# A nanobody against Rhodocyclales rubredoxin

Target, rubredoxin from Rhodocyclales: MSSVSVAASLPVPPFARRKNGLLERWVCSRCGYVYDGHAGEPRSQIPPDTAFETLPASWHCPHCAAEKRYFFL

Starting nanobody (VHH), numbered sequentially along the chain: EVQLVESGGGLVQPGGSLRLSCTASGMISSRYASGWYRQAPGNQRELAATIIDGVPPYYADSVKGRFTISRDKNTVYLQMNSLKPEDTAVYYCHLFYIDSTGYLKSYWGQGTQVTVSS

Modelled complex:
Amino acid sequence: MSSVSVAASLPVPPFARRKNGLLERWVCSRCGYVYDGHAGEPRSQIPPDTAFETLPASWHCPHCAAEKRYFFL
Amino acid sequence: EVQLVESGGGLVQPGGSLRLSCTASGMISSRYASGWYRQAPGNQRELAATIIDGVPPYYADSVKGRFTISRDKNTVYLQMNSLKPEDTAVYYCHLFYIDSTGYLKSYWGQGTQVTVSS
Repeated sequence: MSSVSVAASLPVPPFARRKNGLLERWVCSRCGYVYDGHAGEPRSQIPPDTAFETLPASWHCPHCAAEKRYFFL
Repeated sequence: EVQLVESGGGLVQPGGSLRLSCTASGMISSRYASGWYRQAPGNQRELAATIIDGVPPYYADSVKGRFTISRDKNTVYLQMNSLKPEDTAVYYCHLFYIDSTGYLKSYWGQGTQVTVSS
């Protein structure tokens, strides 16, 4: 119930890529846009704490419209 | 610190070919995107092509079918065939990745001139 107890929650799938306990950032290979799962992506109504792996296949970079397959860690 | 050195530019006739090279030195992530941007006089710099292992190469519509990007270790190449006068520009090598601390790192070469003229 302390501030540390939030770390015991698993609101994201276990297959999501993590580094140092945080969702990994994914970068668009076309334009360098950084998808940060902790922030989400507001233009496409992607809420905070959304792992890149769970984004719909139709999701694309908000800056250059690149498909998910053009993103890398 | 990463340094990028481009080479291979020059003057060619329309319909000719050139191959640009860009060699990266210094400490780089195990995975990074590389690409070529170009800038004609009076224009903004525009993306021509990008490559990263495991991702399909990207080409701008204006060069698709004529340019081929490839990479061998720390050197990225741009094979430019069927060159047109509108391909005249300074071509810049670009490299970027997320470093071990989570920050985007971005590096540019000095540029190499490509001139297509009869």

All structures were predicted and all binding outcomes inferred from them, with nothing measured.

## CDR1 opposite target Ser29 and Phe72

The first step was A33H, at a CDR1 alanine that rested against the target's Ser29 and Phe72. For A33H, predicted binding to the target was far lower than for the starting design. The variant had no reliable pose, so its contacts are unknown, but an imidazole ring may not fit where a methyl group had been.

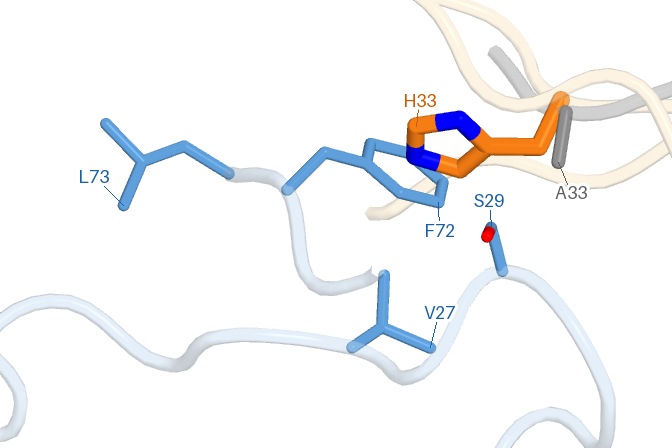
A33H laid onto the earlier pose, with the old side chain in gray, the new one in orange, and target Val27, Ser29, Phe72 and Leu73 in blue. Only one of the repeated predictions is pictured each time, with dashes for its possible hydrogen bonds; some don't hold up in repeat predictions, and the text doesn't count them.

A33F put a nonpolar ring in the same spot beside target Ser29 and Phe72. The thing to know about A33F is that it greatly weakened the predicted interaction. Again no dependable complex emerged. Polar and nonpolar rings fared alike, which suggests that bulk was the problem.

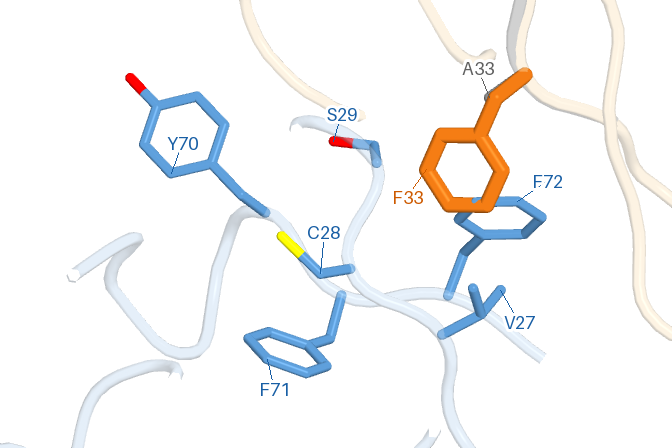
A33F laid onto the earlier pose, with target Val27, Cys28, Ser29, Tyr70, Phe71 and Phe72.

## The loops near target Lys19 and Arg30

S100D changed a CDR3 serine that made a backbone hydrogen bond to target Lys19. In the S100D variant, modelled recognition of the target was about the same. Asp100 formed a salt bridge with Lys19, but such pairs often gain little once the cost of stripping water from both charges is paid. The mutation was not kept.

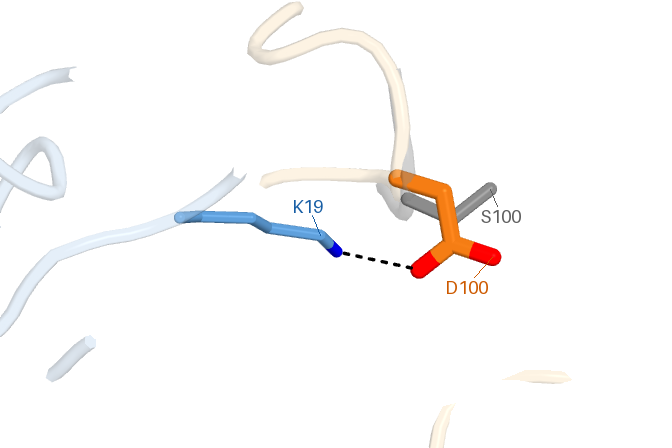
S100D with target Lys19.

Y32W/T50V/Y58H altered CDR1 and CDR2 together. Binder Tyr32 had grazed target Phe72, Thr50 had brushed target Ser29 and Arg30, and Tyr58 had lain against that same arginine. These mutations, when placed in the working design, shifted predicted binding very unfavorably. The nanobody could not be placed with confidence, and the loss cannot be assigned to any one change.

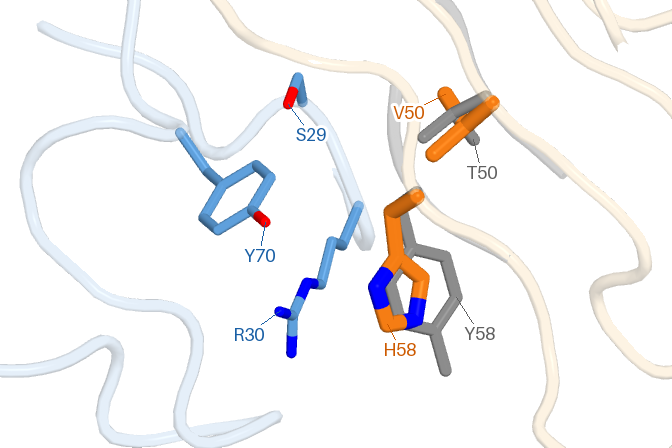
Y58H and T50V laid onto the earlier pose, with target Ser29, Arg30 and Tyr70.

## CDR1 and CDR2 around target Phe72 and Tyr70

A33L returned to the binder alanine touching target Ser29 and Phe72. For A33L, computed binding was much lower, and no trustworthy pose was found. Leucine is more flexible than a ring, but it probably still reached too far into a confined space.

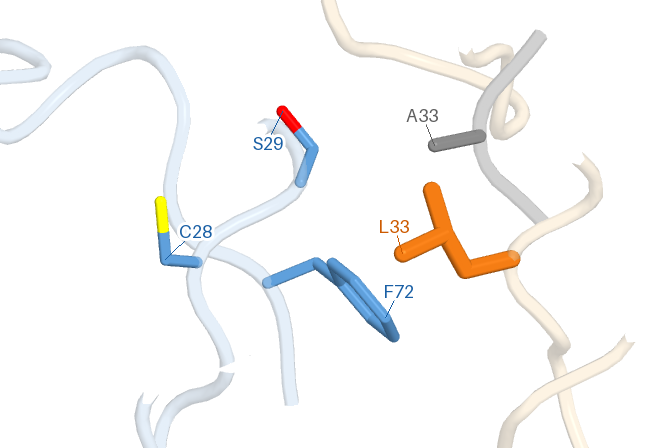
A33L with target Cys28, Ser29 and Phe72.

A33V gave the same position, still facing target Ser29 and Phe72, a side chain branched at its first carbon. This mutation greatly strengthened the predicted interaction, and the variant became the working design.

Val33 touched the same target residues as alanine had. Elsewhere, binder Arg31 gained a hydrogen bond to the backbone of target Leu73. Binder Tyr37 lost its hydrogen bond to the backbone of target Arg30, and binder Phe96 lost contact with target Val27 and Cys28. Valine plausibly filled a small gap without the reach of leucine or a ring, letting the interface settle a little differently.

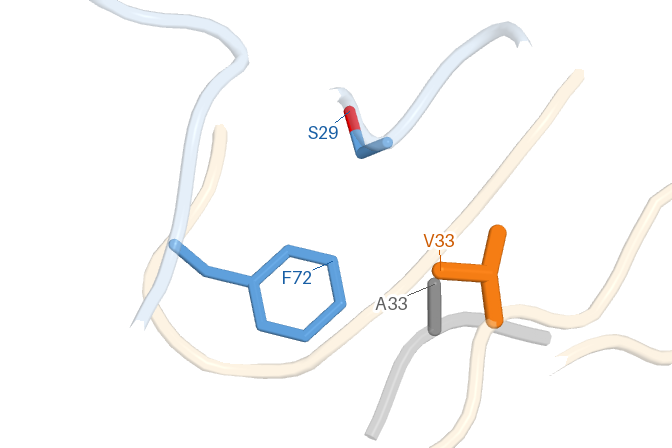
A33V with target Ser29 and Phe72.

V33I added one carbon to the valine now lying against target Ser29 and Phe72. In the V33I variant, predicted recognition was poorer, so valine stayed. Ile33 kept both partners, and binder Val55 gained a contact with target Phe72. The extra carbon seems to have exceeded the available room, though a bound pose survived.

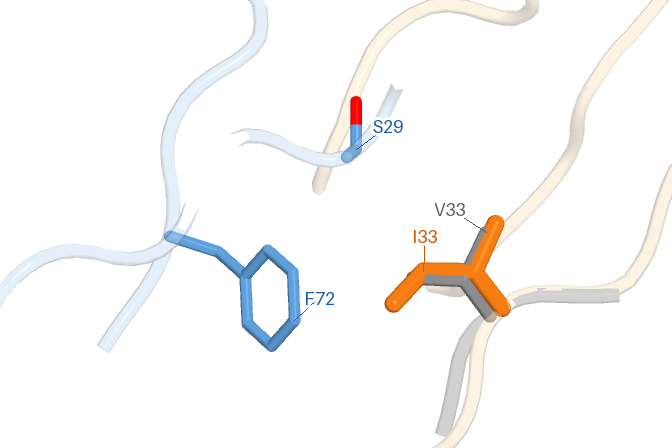
V33I with target Ser29 and Phe72.

V55I lengthened a CDR2 valine that sat against target Tyr70. Placed in the working design, it shifted modelled binding unfavorably. Ile55 reached target Phe72 as well as Tyr70, so the contacts alone do not explain the decline. As in the previous step, touching more of the target did not improve the prediction.

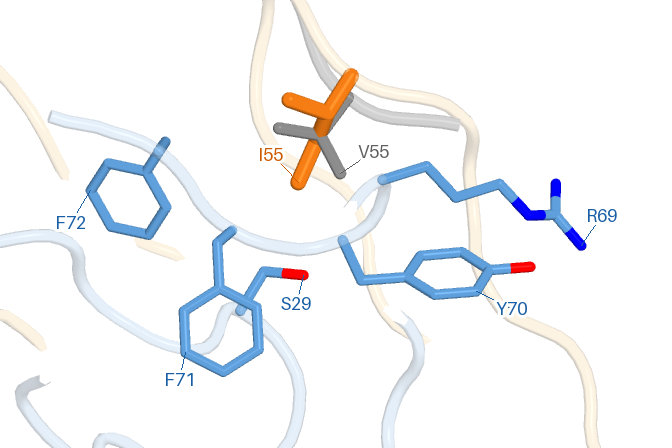
V55I with target Ser29, Arg69, Tyr70, Phe71 and Phe72.

T50S/I52L/P56N lay wholly within CDR2. Ile52 had leaned on target Phe72, while Thr50 had only skimmed target Ser29 and Arg30, and Pro56 target Arg69 and Tyr70. For this combination, predicted binding was far lower, with no reliable complex. Altered branching beside Phe72 or a loop loosened by losing proline could be responsible, but neither was tested alone.

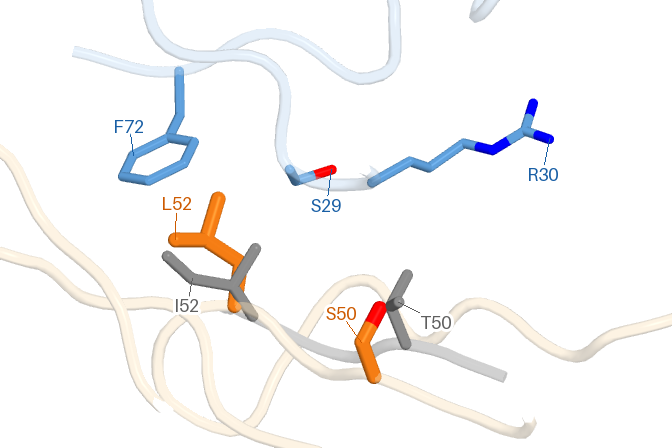
I52L and T50S with target Ser29, Arg30 and Phe72.

## The loops along target Arg25 to Val34 and Tyr70

S34M/Y58W/I98L changed one residue in each loop. Binder Ser34 had no persistent target contact, Tyr58 by now lay against target Arg30 and Tyr70, and Ile98 against target Val27 and Val34. Together these mutations strengthened the predicted interaction, and all three were carried forward.

Binder Met34 still made no lasting contact, Trp58 kept the tyrosine's partners, and Leu98 added target Arg25 to those of the isoleucine. Binder Leu104 also came against target Gly32, while binder Arg31 lost its hydrogen bond to target Leu73. A broader ring at 58 or a different reach at 98 may have improved the fit, although the step did not separate their effects from that of Met34.

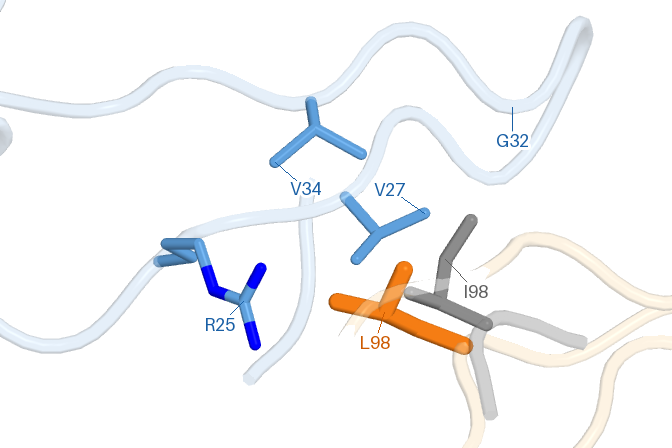
I98L with target Arg25, Val27, Gly32 and Val34.

F96P replaced the CDR3 phenylalanine that covered target Ser29 and Gly32. In the F96P variant, computed recognition was far poorer, and the pose was uncertain. Proline offers much less surface and lacks a backbone NH, so it may have both emptied this contact and distorted the base of the loop.

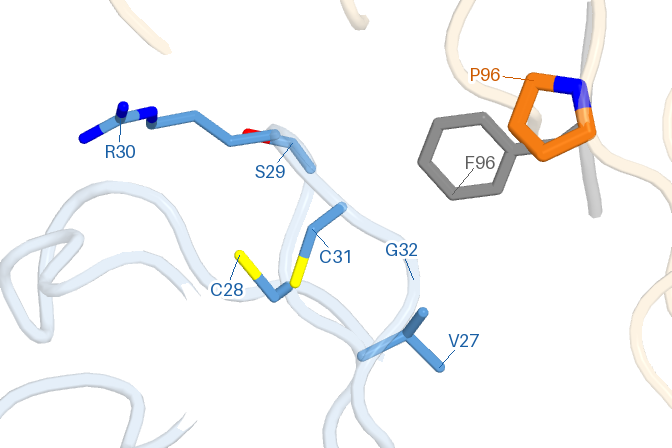
F96P laid onto the earlier pose, with target Val27, Cys28, Ser29, Arg30, Cys31 and Gly32.

P57I exchanged a CDR2 proline that only grazed target Tyr70. In the working design it shifted predicted binding favorably, and it was kept. Ile57 made equally faint contact with Tyr70, so the contacts do not account for the gain. Freeing the backbone may have helped neighboring residues settle.

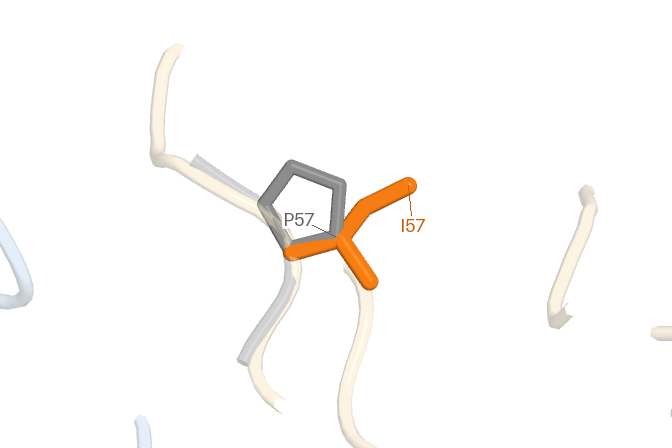
P57I, with no target residue close enough to be drawn.

## The loops at target Phe72 and Gly32

R31G/F96L/L104I changed binder Arg31, which lay on target Phe72, along with Phe96 on target Ser29 and Gly32, and Leu104 on that same glycine. For this variant, expected binding was far lower, and no convincing pose remained. Each mutation removed or reshaped a contacting side chain, so any of them could have contributed.

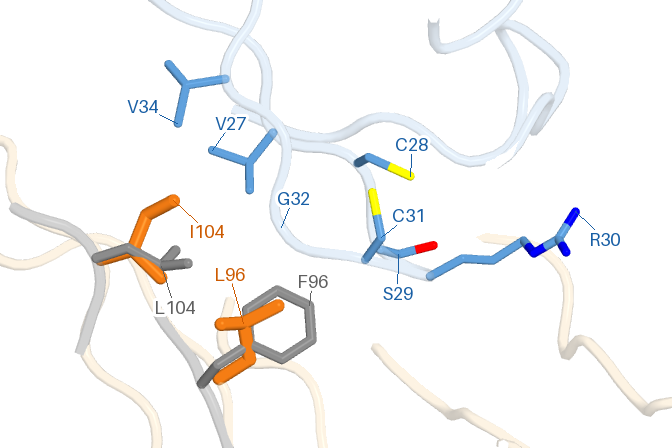
F96L and L104I laid onto the earlier pose, with target Val27 through Gly32 and Val34.

V33I/T50E/I52L altered binder Val33 and Ile52, both against target Phe72, with Val33 also meeting target Ser29. Binder Thr50 had lightly touched target Ser29 and Arg30. The point to note is that this set greatly weakened the modelled interaction. Without a dependable pose, there was no evidence that Glu50 paired with target Arg30. V33I had been unfavorable alone in an earlier design and may explain part of the loss.

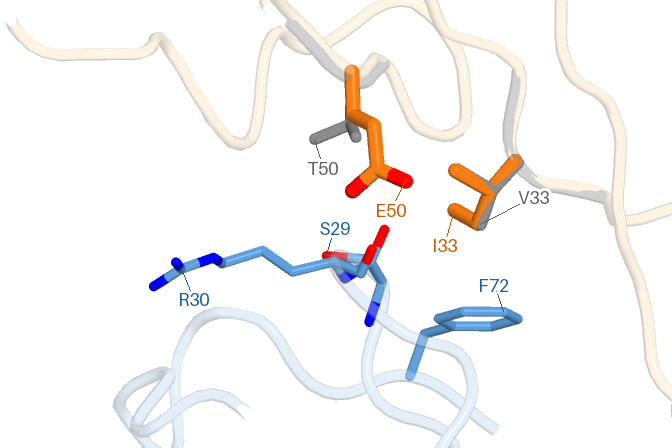
V33I and T50E laid onto the earlier pose, with target Ser29, Arg30 and Phe72.

R31P/V55I/G102A replaced binder Arg31 on target Phe72, Val55 on target Tyr70, and Gly102, which made a backbone hydrogen bond to target Arg25. In this variant, predicted recognition was much poorer, and the nanobody had no well-defined placement. Adding a proline and removing a glycine both restrict the backbone, which might have strained the loops. V55I had also been unfavorable earlier, but the individual shares are unknown.

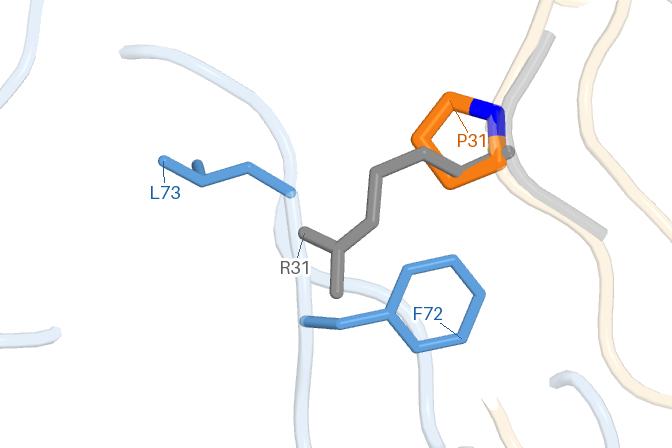
R31P laid onto the earlier pose, with target Phe72 and Leu73.

L104S put a small polar residue in place of the CDR3 leucine resting on target Gly32. Introduced into the working design, it shifted computed binding very unfavorably and left no reliable pose. Glycine leaves its backbone open to close approach, and serine was probably too short and polar to cover it as leucine had.

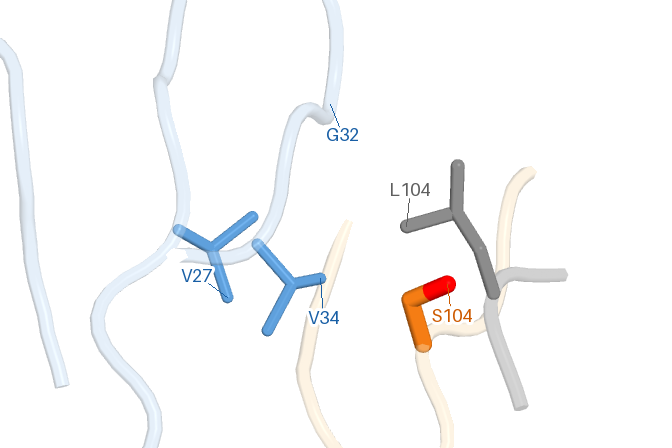
L104S with target Val27, Gly32 and Val34.

## The whole interface

The best design carried A33V/S34M/P57I/Y58W/I98L. It was predicted to bind far better than the starting nanobody, and its interface was modelled with confidence.

Final sequence: EVQLVESGGGLVQPGGSLRLSCTASGMISSRYVMGWYRQAPGNQRELAATIIDGVPIWYADSVKGRFTISRDKNTVYLQMNSLKPEDTAVYYCHLFYLDSTGYLKSYWGQGTQVTVSS

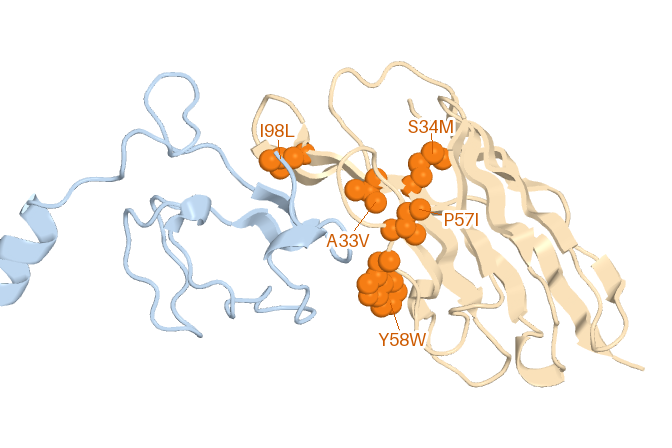
The final complex, with the target in pale blue, the binder in pale orange, and side chains that differ from the start as orange spheres.

Against target Ser29 and Phe72, the predictions favored a compact, branched, nonpolar residue at binder position 33. Valine did best, alanine appeared too small, and isoleucine too large. Binder Arg31 and Ile52 completed the contact around Phe72. In CDR2, Val55 was preferred to isoleucine on target Tyr70, Pro56 met target Arg69 and Tyr70, and isoleucine was preferred to proline at 57. The ring of binder Trp58 spanned target Arg30 and Tyr70, with framework Leu47 also against Arg30.

In CDR3, the predictions favored sizeable nonpolar side chains: Phe96 over target Ser29 and Gly32, Leu104 over Gly32, and Leu98 against target Arg25 and Val27. Binder Gly102 added a backbone hydrogen bond to Arg25. The support for Met34, Trp58 and Leu98 applies only to the three together.

The predictions argued against leucine or rings at binder position 33, proline at 96 and serine at 104, and showed no clear benefit from a salt bridge to target Lys19. Overall, they favored nonpolar side chains closely sized to the space this target offers.